The target is a YtxH domain-containing protein from Alistipes: MNKEKINAGIDRMAKEAKETMNLLSDKIDRATRCGNEKAARIKRSAKAGLRRTTDAVQETVDRTAERIRDKLSE

The starting antibody Fv, numbered sequentially along each chain: VH: QVQLVQSGAEVKKPGASVKVSCKAFGYNFLLYDIHWVRQAPGQGLEWVGWIFPFFGDTRYAQKFQGRVTMTRDTSISTAYMELSRLRSDDTAVYYCARPRGFGFNALASWGQGTMVTVSS VL: DIQMTQSPSSVSASVGDRVTIACQASQYIGLNLNWYQQRPGKAPQLLIYAALLLASGVPSRFSGSGSGTDFTLTINSLQPEDFATYYCQQSYTDPYTFGGGTKLEIK

Structure prediction before any mutation:
């Protein structure tokens, strides 16, 4: 089992997750039109959903990375 | 590039079991889930479950709980799905698929499918 | 389980048309919605992930919209190779259920 390749893969997964969340945030910002109270409300709701998803994915990546690193140190 | 290659078609009688393989190429097999999805002839897609190869942990749709077992052999980068006590409505193409990234379930890479036919 | 309802079940359209396909989840799924294209005799291919994001290599005439429970796949300027069946899938919680599919016939 190549520890260096595993750790690099974990780092790549974390980076990909972060990039995806940034892309979603940017897409939401571009999709909503400014100056409209209804659009602002929709934007806030979508952003709140995105934040929850981001937190869940980050926790999953961190927990899995910890489990894998613990196994590698046995 | 990412490639998933599945075992060949199977013909089984009711009550038998089938074990389909899915060999992974072009990425670190240990770090990505493998999902299994089936499609009966002329029907839609149905999610069966996933396995995470590093630890071998699994999650199955309740419909298949008790009849499906997902395993892997990390030395040959191969995932397996075994379905027991087959019945005619298990006739379907069975796909393995890998998600885009860890923690994400958007299935970006698919095997070619394995036809499993269950007939008397 | 989260039920995914697609509409219409089939649509017939001409090359160059704009086609929309709807998908509705039985409960809130946020942006956890993916779209797949399946050509006859082939495995599905990912088109849109996270409701809004175009998968690698997918033509820009495809786009996704929606959040929460109501989602839409749009194909602008329909091409002959877009003849296929389209599926939505929720990725919010297992089982990661699919919609019933929409068959697109080019006419």
């Amino acid at each position: 089992m190549n520890k260096e390749k595993i750790n690099a893969g974990i780092d790549r997964m974390a980076k990909e997750a972060k990039e995806t969340m940034n892309l979603l945030s940017d897409k939401i910002d571009r999709a909503t039109r400014c100056g409209n109270e209804k659009a602002a409300r929709i934007k806030r709701s979508a952003k709140a959903g995105l934040r929850r998803t981001t937190d869940a994915v980050q926790e999953t990546v961190d927990r899995t990375a910890e489990r894998i690193r613990d196994k590698l140190s046995e | 590039q990412v490639q998933l290659v599945q075992s060949g078609a199977e013909v089984k009688k009711p009550g038998a079991s089938v074990k389909v393989s899915c060999k992974a190429f072009g990425y670190n097999f240990l770090l990505y889930d493998i999902h299994w999805v089936r499609q009966a002839p002329g029907q839609g897609l149905e999610w069966v479950g996933w396995i995470f190869p590093f630890f071998g942990d699994t999650r199955y749709a309740q419909k298949f709980q008790g009849r499906v077992t997902m395993t892997r052999d990390t030395s040959i980068s191969t995932a397996y799905m075994e379905l027991s006590r087959l019945r005619s409505d298990d006739t379907a193409v069975y796909y393995c698929a890998r998600p885009r990234g860890f923690g994400f379930n958007a299935l970006a890479s698919w095997g070619q499918g394995t036809m499993v036919t269950v007939s008397s | 389980d989260i039920q995914m309802t697609q509409s219409p079940s089939s649509v017939s359209a001409s090359v160059g048309d704009r086609v929309t396909i709807a998908c509705q989840a039985s409960q809130y799924i946020g942006l956890n919605l993916n779209w797949y294209q399946q050509r006859p005799g082939k495995a599905p291919q990912l088109l849109i992930y996270a409701a809004l994001l175009l998968a690698s290599g997918v033509p820009s005439r495809f786009s996704g919209s929606g959040s929460g429970t109501d989602f839409t796949l749009t194909i602008n300027s329909l091409q002959p190779e877009d003849f296929a069946t389209y599926y939505c899938q929720q990725s919010y919680t297992d089982p990661y259920t699919f919609g019933g599919g929409t068959k697109l016939e080019i006419k």

All structures and effects on binding described here are computed by a model, not measured.

Trial 1 makes the mutation VH Phe55Met, and predicted affinity falls. In the starting design, this CDR-H2 ring rests against target Arg67 and Ile68. With methionine, the model cannot place the antibody reliably, which suggests that a flexible chain is a poor substitute for the flat ring. The starting design remains the incumbent, the best so far.

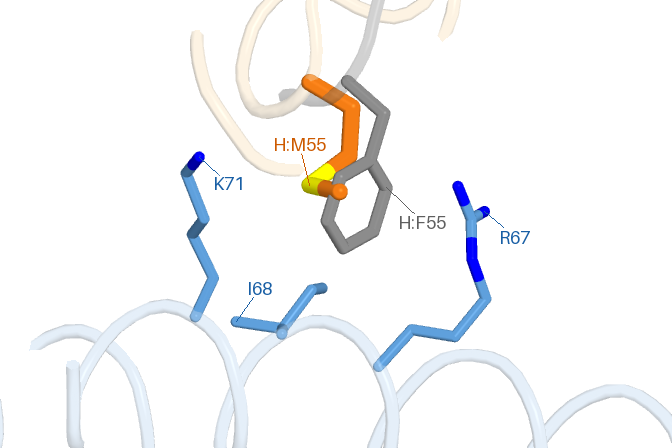
VH Phe55Met, with the old side chain in gray, the new one in orange, and target Arg67, Ile68 and Lys71 in blue. Dashes in these pictures mark polar contacts in a single prediction; the description keeps to bonds found in a majority of the models.

In trial 2, VH Phe104Ile comes out ahead in the prediction and becomes the incumbent. Phenylalanine at this CDR-H3 position touches target Thr20 and Met21, whereas isoleucine meets Ala17 and Thr20. Elsewhere, VL Tyr28, Leu31 and Leu52 gain contact with target Arg52, Gly49 and Ile28, respectively, while VH Phe102 loses target Val61. The smaller, branched side chain may let the whole antibody settle differently against the helices.

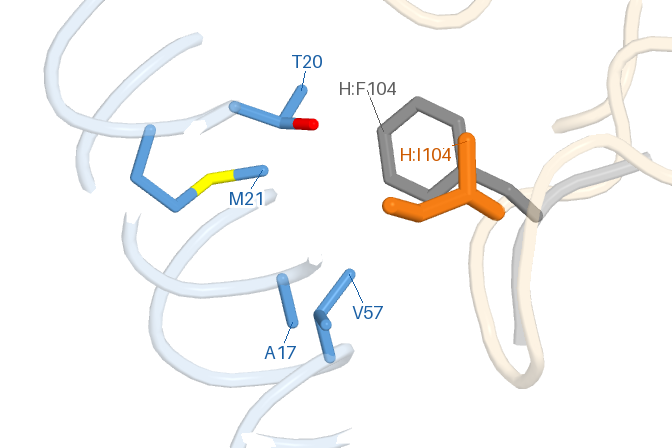
VH Phe104Ile beside target Ala17, Thr20, Met21 and Val57.

Trial 3 introduces VH Leu31Tyr, a large predicted loss. The incumbent's CDR-H1 leucine lies against target Ile6, Gly9 and Met13, and the variant has no dependable bound structure. Glycine leaves a shallow hollow on a helix, which may accommodate leucine but not a longer ring with a polar tip.

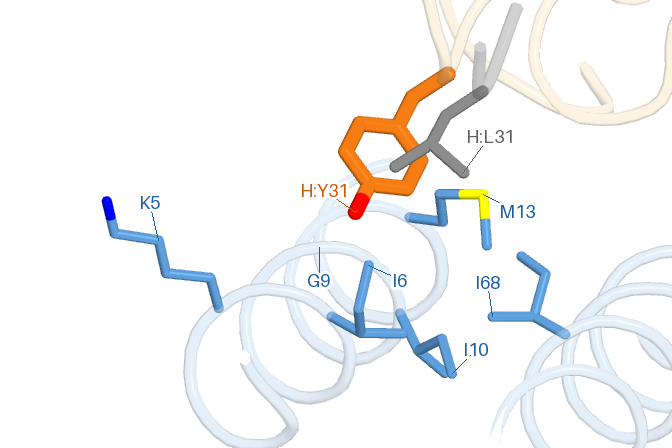
VH Leu31Tyr among target residues including Ile6, Gly9, Ile10 and Met13.

With VL Asn32Phe in trial 4, predicted affinity stays about the same. The CDR-L1 asparagine only grazes target Thr53. Phenylalanine covers target Thr53, Ala56 and Val57, and VH Ile104 picks up target Met21 and Val57. Added contact does not necessarily improve a design, and the incumbent keeps its asparagine.

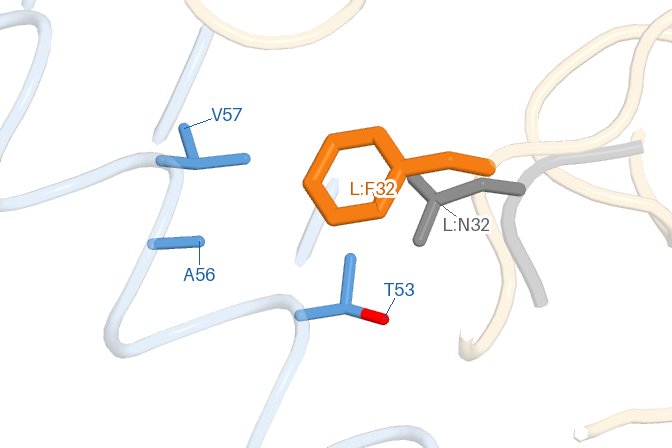
VL Asn32Phe with target Thr53, Ala56 and Val57.

Trial 5, VH Phe55Leu, is predicted to weaken binding greatly. The incumbent's ring lies along target Arg67, Ile68 and Lys71, while the leucine variant yields no trustworthy placement. Both leucine and methionine are hydrophobic, so that property alone seems insufficient here. A broad aromatic face probably fits better against the long arginine and lysine side chains.

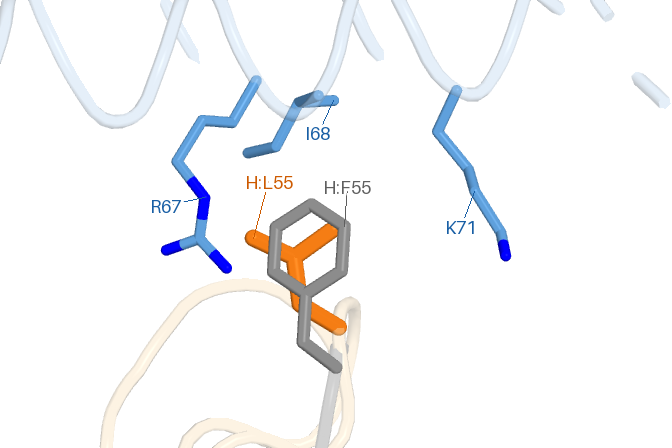
VH Phe55Leu near target Arg67, Ile68 and Lys71.

In trial 6, VL Leu31Tyr brings a predicted gain and joins VH Phe104Ile in the incumbent. Leucine at this CDR-L1 position contacts target Leu24, Gly49 and Leu50. Tyrosine keeps these, takes over target Ile28 from VL Leu52, and forms a hydrogen bond to the backbone of target Ala46. The ring plausibly fills the space between the helical segments more completely.

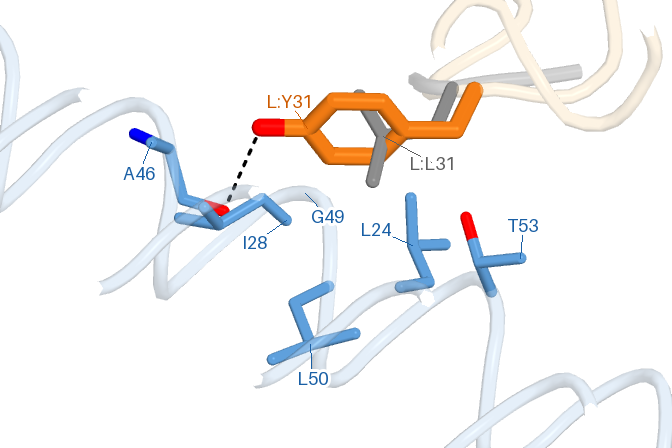
VL Leu31Tyr amid target Leu24, Ile28, Ala46, Gly49, Leu50 and Thr53.

Trial 7 enlarges that residue with VL Tyr31Trp, which comes out behind in the prediction. Tryptophan retains tyrosine's partners, including the backbone hydrogen bond, and also presses against target Ala46. These contacts do not explain the loss, though the double ring may be too bulky to sit comfortably. Tyrosine stays.

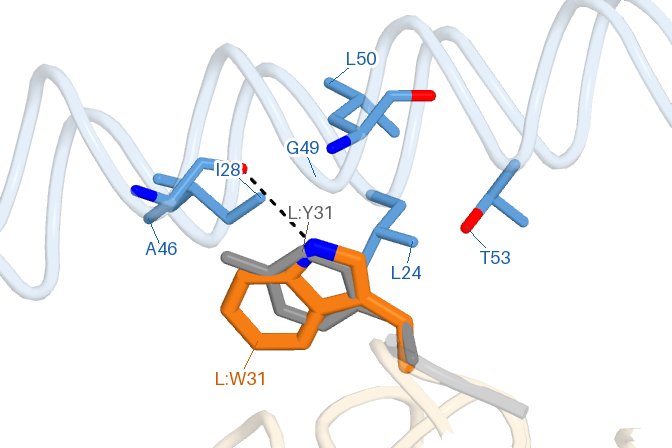
VL Tyr31Trp with target Leu24, Ile28, Ala46, Gly49, Leu50 and Thr53.

VH Phe52Thr, in trial 8, leaves predicted binding essentially unchanged. The CDR-H2 phenylalanine touches target Thr64 and Ile68, whereas threonine makes no consistent contact, and a hydrogen bond between VH Tyr32 and target Glu16 also disappears. These interactions apparently contribute little. With no gain, the mutation is not carried forward.

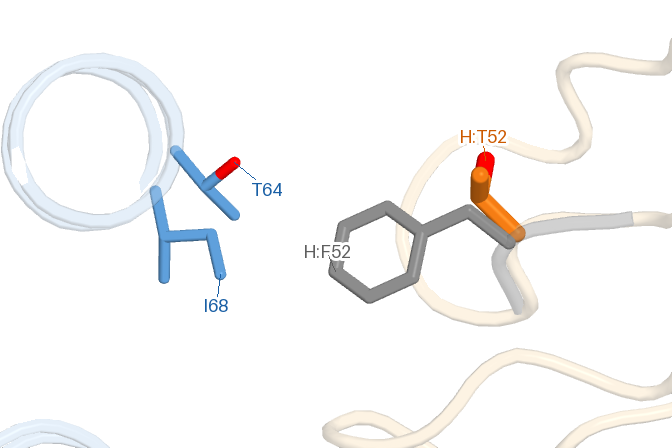
VH Phe52Thr next to target Thr64 and Ile68.

Trial 9 makes VL Leu52Asp, and predicted affinity falls sharply. The CDR-L2 leucine leans on target Leu24 and Lys27, and with aspartate the model finds no convincing arrangement of the complex. A nearby lysine might seem to invite a negative charge, but its stem is hydrocarbon. Burying a carboxylate against this nonpolar patch probably costs more than any attraction repays.

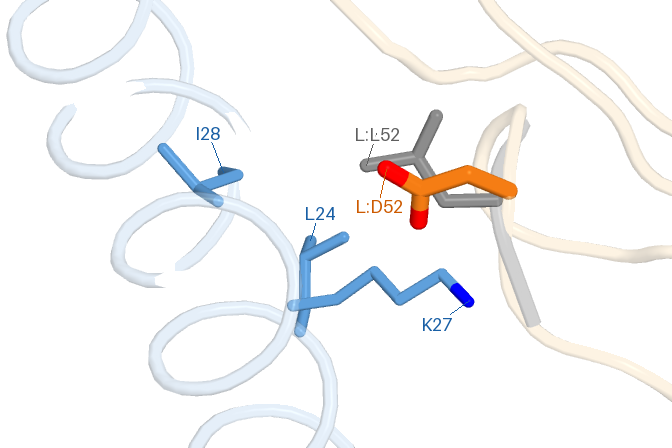
VL Leu52Asp, superimposed on the earlier design's pose, with target Leu24, Lys27 and Ile28.

In trial 10, the VL Leu53Met variant is predicted to bind far worse. Both side chains reach from CDR-L2 to target Leu23, Leu24 and Lys27, and the only contact lost is between VL Ala50 and target Leu24. Leucine's branched shape may matter, but the contacts do not account for so large a drop.

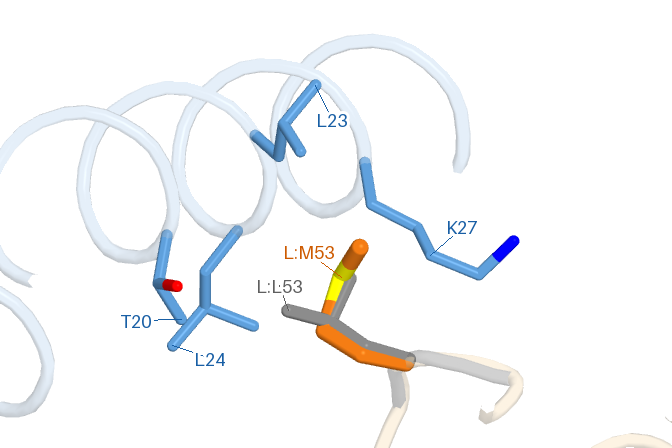
VL Leu53Met alongside target Thr20, Leu23, Leu24 and Lys27.

Trial 11 tests VH Phe102Asn and returns a predicted loss. The CDR-H3 phenylalanine sits against target Met13, Thr60 and Thr64, which asparagine merely brushes. VL Tyr31 also loses its hydrogen bond to target Ala46. A small polar side chain likely leaves this space between the helices underfilled.

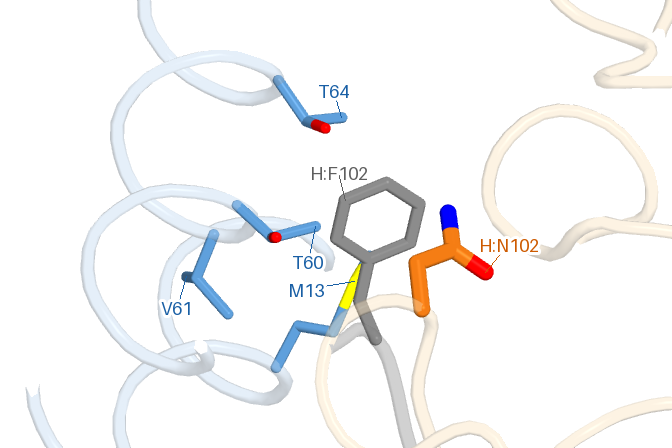
VH Phe102Asn with target Met13, Thr60, Val61 and Thr64.

For VL Asn32Ser in trial 12, the prediction is about level with the incumbent. Serine, like asparagine, makes only glancing contact with target Thr53. Since phenylalanine also makes little difference, this position appears tolerant of both size and polarity. Asparagine is retained.

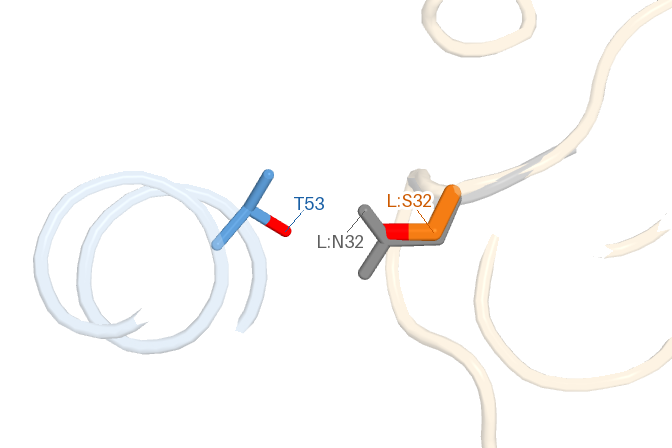
VL Asn32Ser beside target Thr53.

Trial 13 removes a hydroxyl through VL Tyr31Phe, and predicted affinity holds steady. Phenylalanine keeps the contacts with target Leu24, Ile28, Gly49 and Leu50, and touches Ala46 without a hydrogen bond. This suggests that tyrosine's advantage over leucine comes mainly from its ring. The incumbent keeps tyrosine.

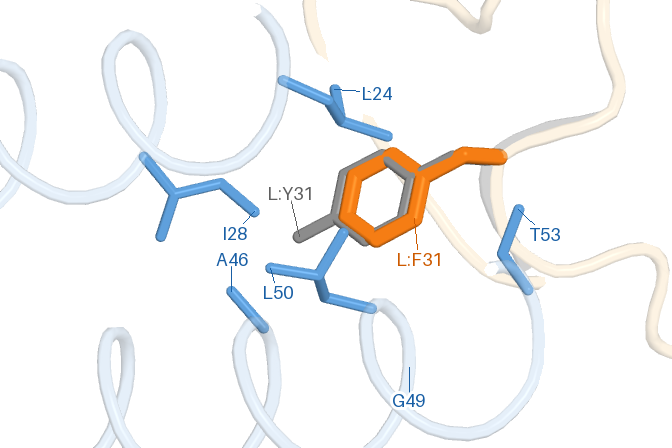
VL Tyr31Phe among target Leu24, Ile28, Ala46, Gly49, Leu50 and Thr53.

In trial 14, VH Phe102Trp is predicted to strengthen binding greatly and enters the incumbent. Tryptophan keeps phenylalanine's contacts with target Met13 and Thr64, gives up Thr60, and reaches Ile10, Val61, Ala65 and Ile68. VH Tyr32 exchanges its hydrogen bond to target Glu16 for contact with Met13, and VH Ile104 gains target Val57. The progression from asparagine through phenylalanine to tryptophan points to a roomy hydrophobic groove that rewards being filled.

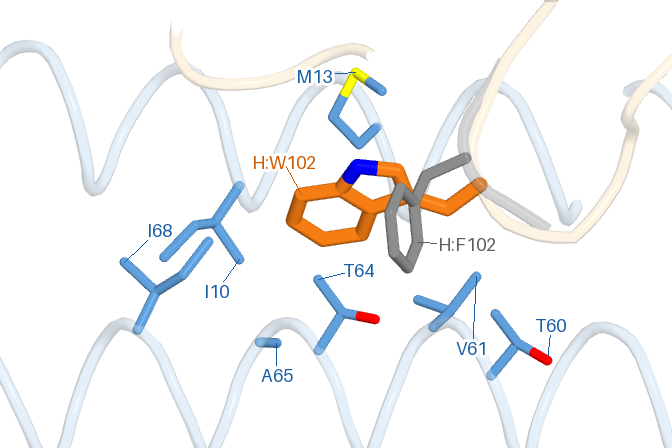
VH Phe102Trp with target Ile10, Met13, Thr60, Val61, Thr64, Ala65 and Ile68.

Trial 15, VH Ile104Leu, produces no appreciable change in predicted affinity. Both isomers contact target Ala17, Thr20 and Val57. VH Leu31 gains target Ile6 and VH Arg100 forms a salt bridge with target Glu16, without evident benefit. Either branching pattern seems to fit, and isoleucine stays.

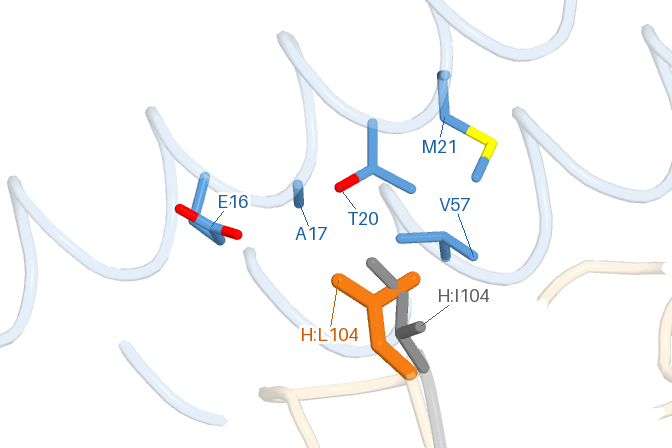
VH Ile104Leu near target Glu16, Ala17, Thr20, Met21 and Val57.

The best design overall is VH Phe104Ile + VL Leu31Tyr + VH Phe102Trp. It is predicted to bind far better than the starting antibody, and its interface is modelled with confidence.

Its sequence is: VH: QVQLVQSGAEVKKPGASVKVSCKAFGYNFLLYDIHWVRQAPGQGLEWVGWIFPFFGDTRYAQKFQGRVTMTRDTSISTAYMELSRLRSDDTAVYYCARPRGWGINALASWGQGTMVTVSS VL: DIQMTQSPSSVSASVGDRVTIACQASQYIGYNLNWYQQRPGKAPQLLIYAALLLASGVPSRFSGSGSGTDFTLTINSLQPEDFATYYCQQSYTDPYTFGGGTKLEIK

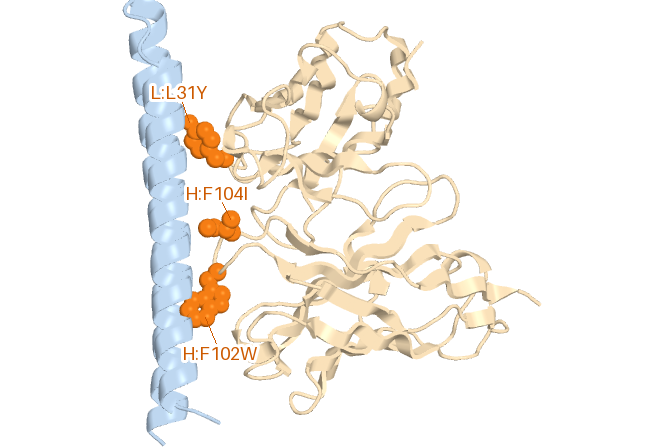
The final complex, with the target in pale blue, the antibody in pale orange, and side chains that differ from the start as orange spheres.

Against this target, the predictions favor hydrophobic side chains sized to the spaces along and between its helices. VH position 102 does best with tryptophan, spanning from target Ile10 and Met13 across to Val61 and Ile68. VH position 104 prefers isoleucine or leucine to phenylalanine beside target Ala17 and Thr20. VL position 31 favors a single aromatic ring, tyrosine or phenylalanine, between target Leu24, Ile28, Gly49 and Leu50, with the hydrogen bond apparently optional.

The predictions also favor keeping VH Phe55 against target Arg67, Ile68 and Lys71, VH Leu31 over target Gly9, and VL Leu52 and Leu53 around target Leu24. VH position 52 and VL position 32 tolerate the replacements tried. The changes to avoid are methionine or leucine at VH 55, tyrosine at VH 31, a small polar residue at VH 102, tryptophan at VL 31, a negative charge at VL 52, and even the seemingly conservative methionine at VL 53.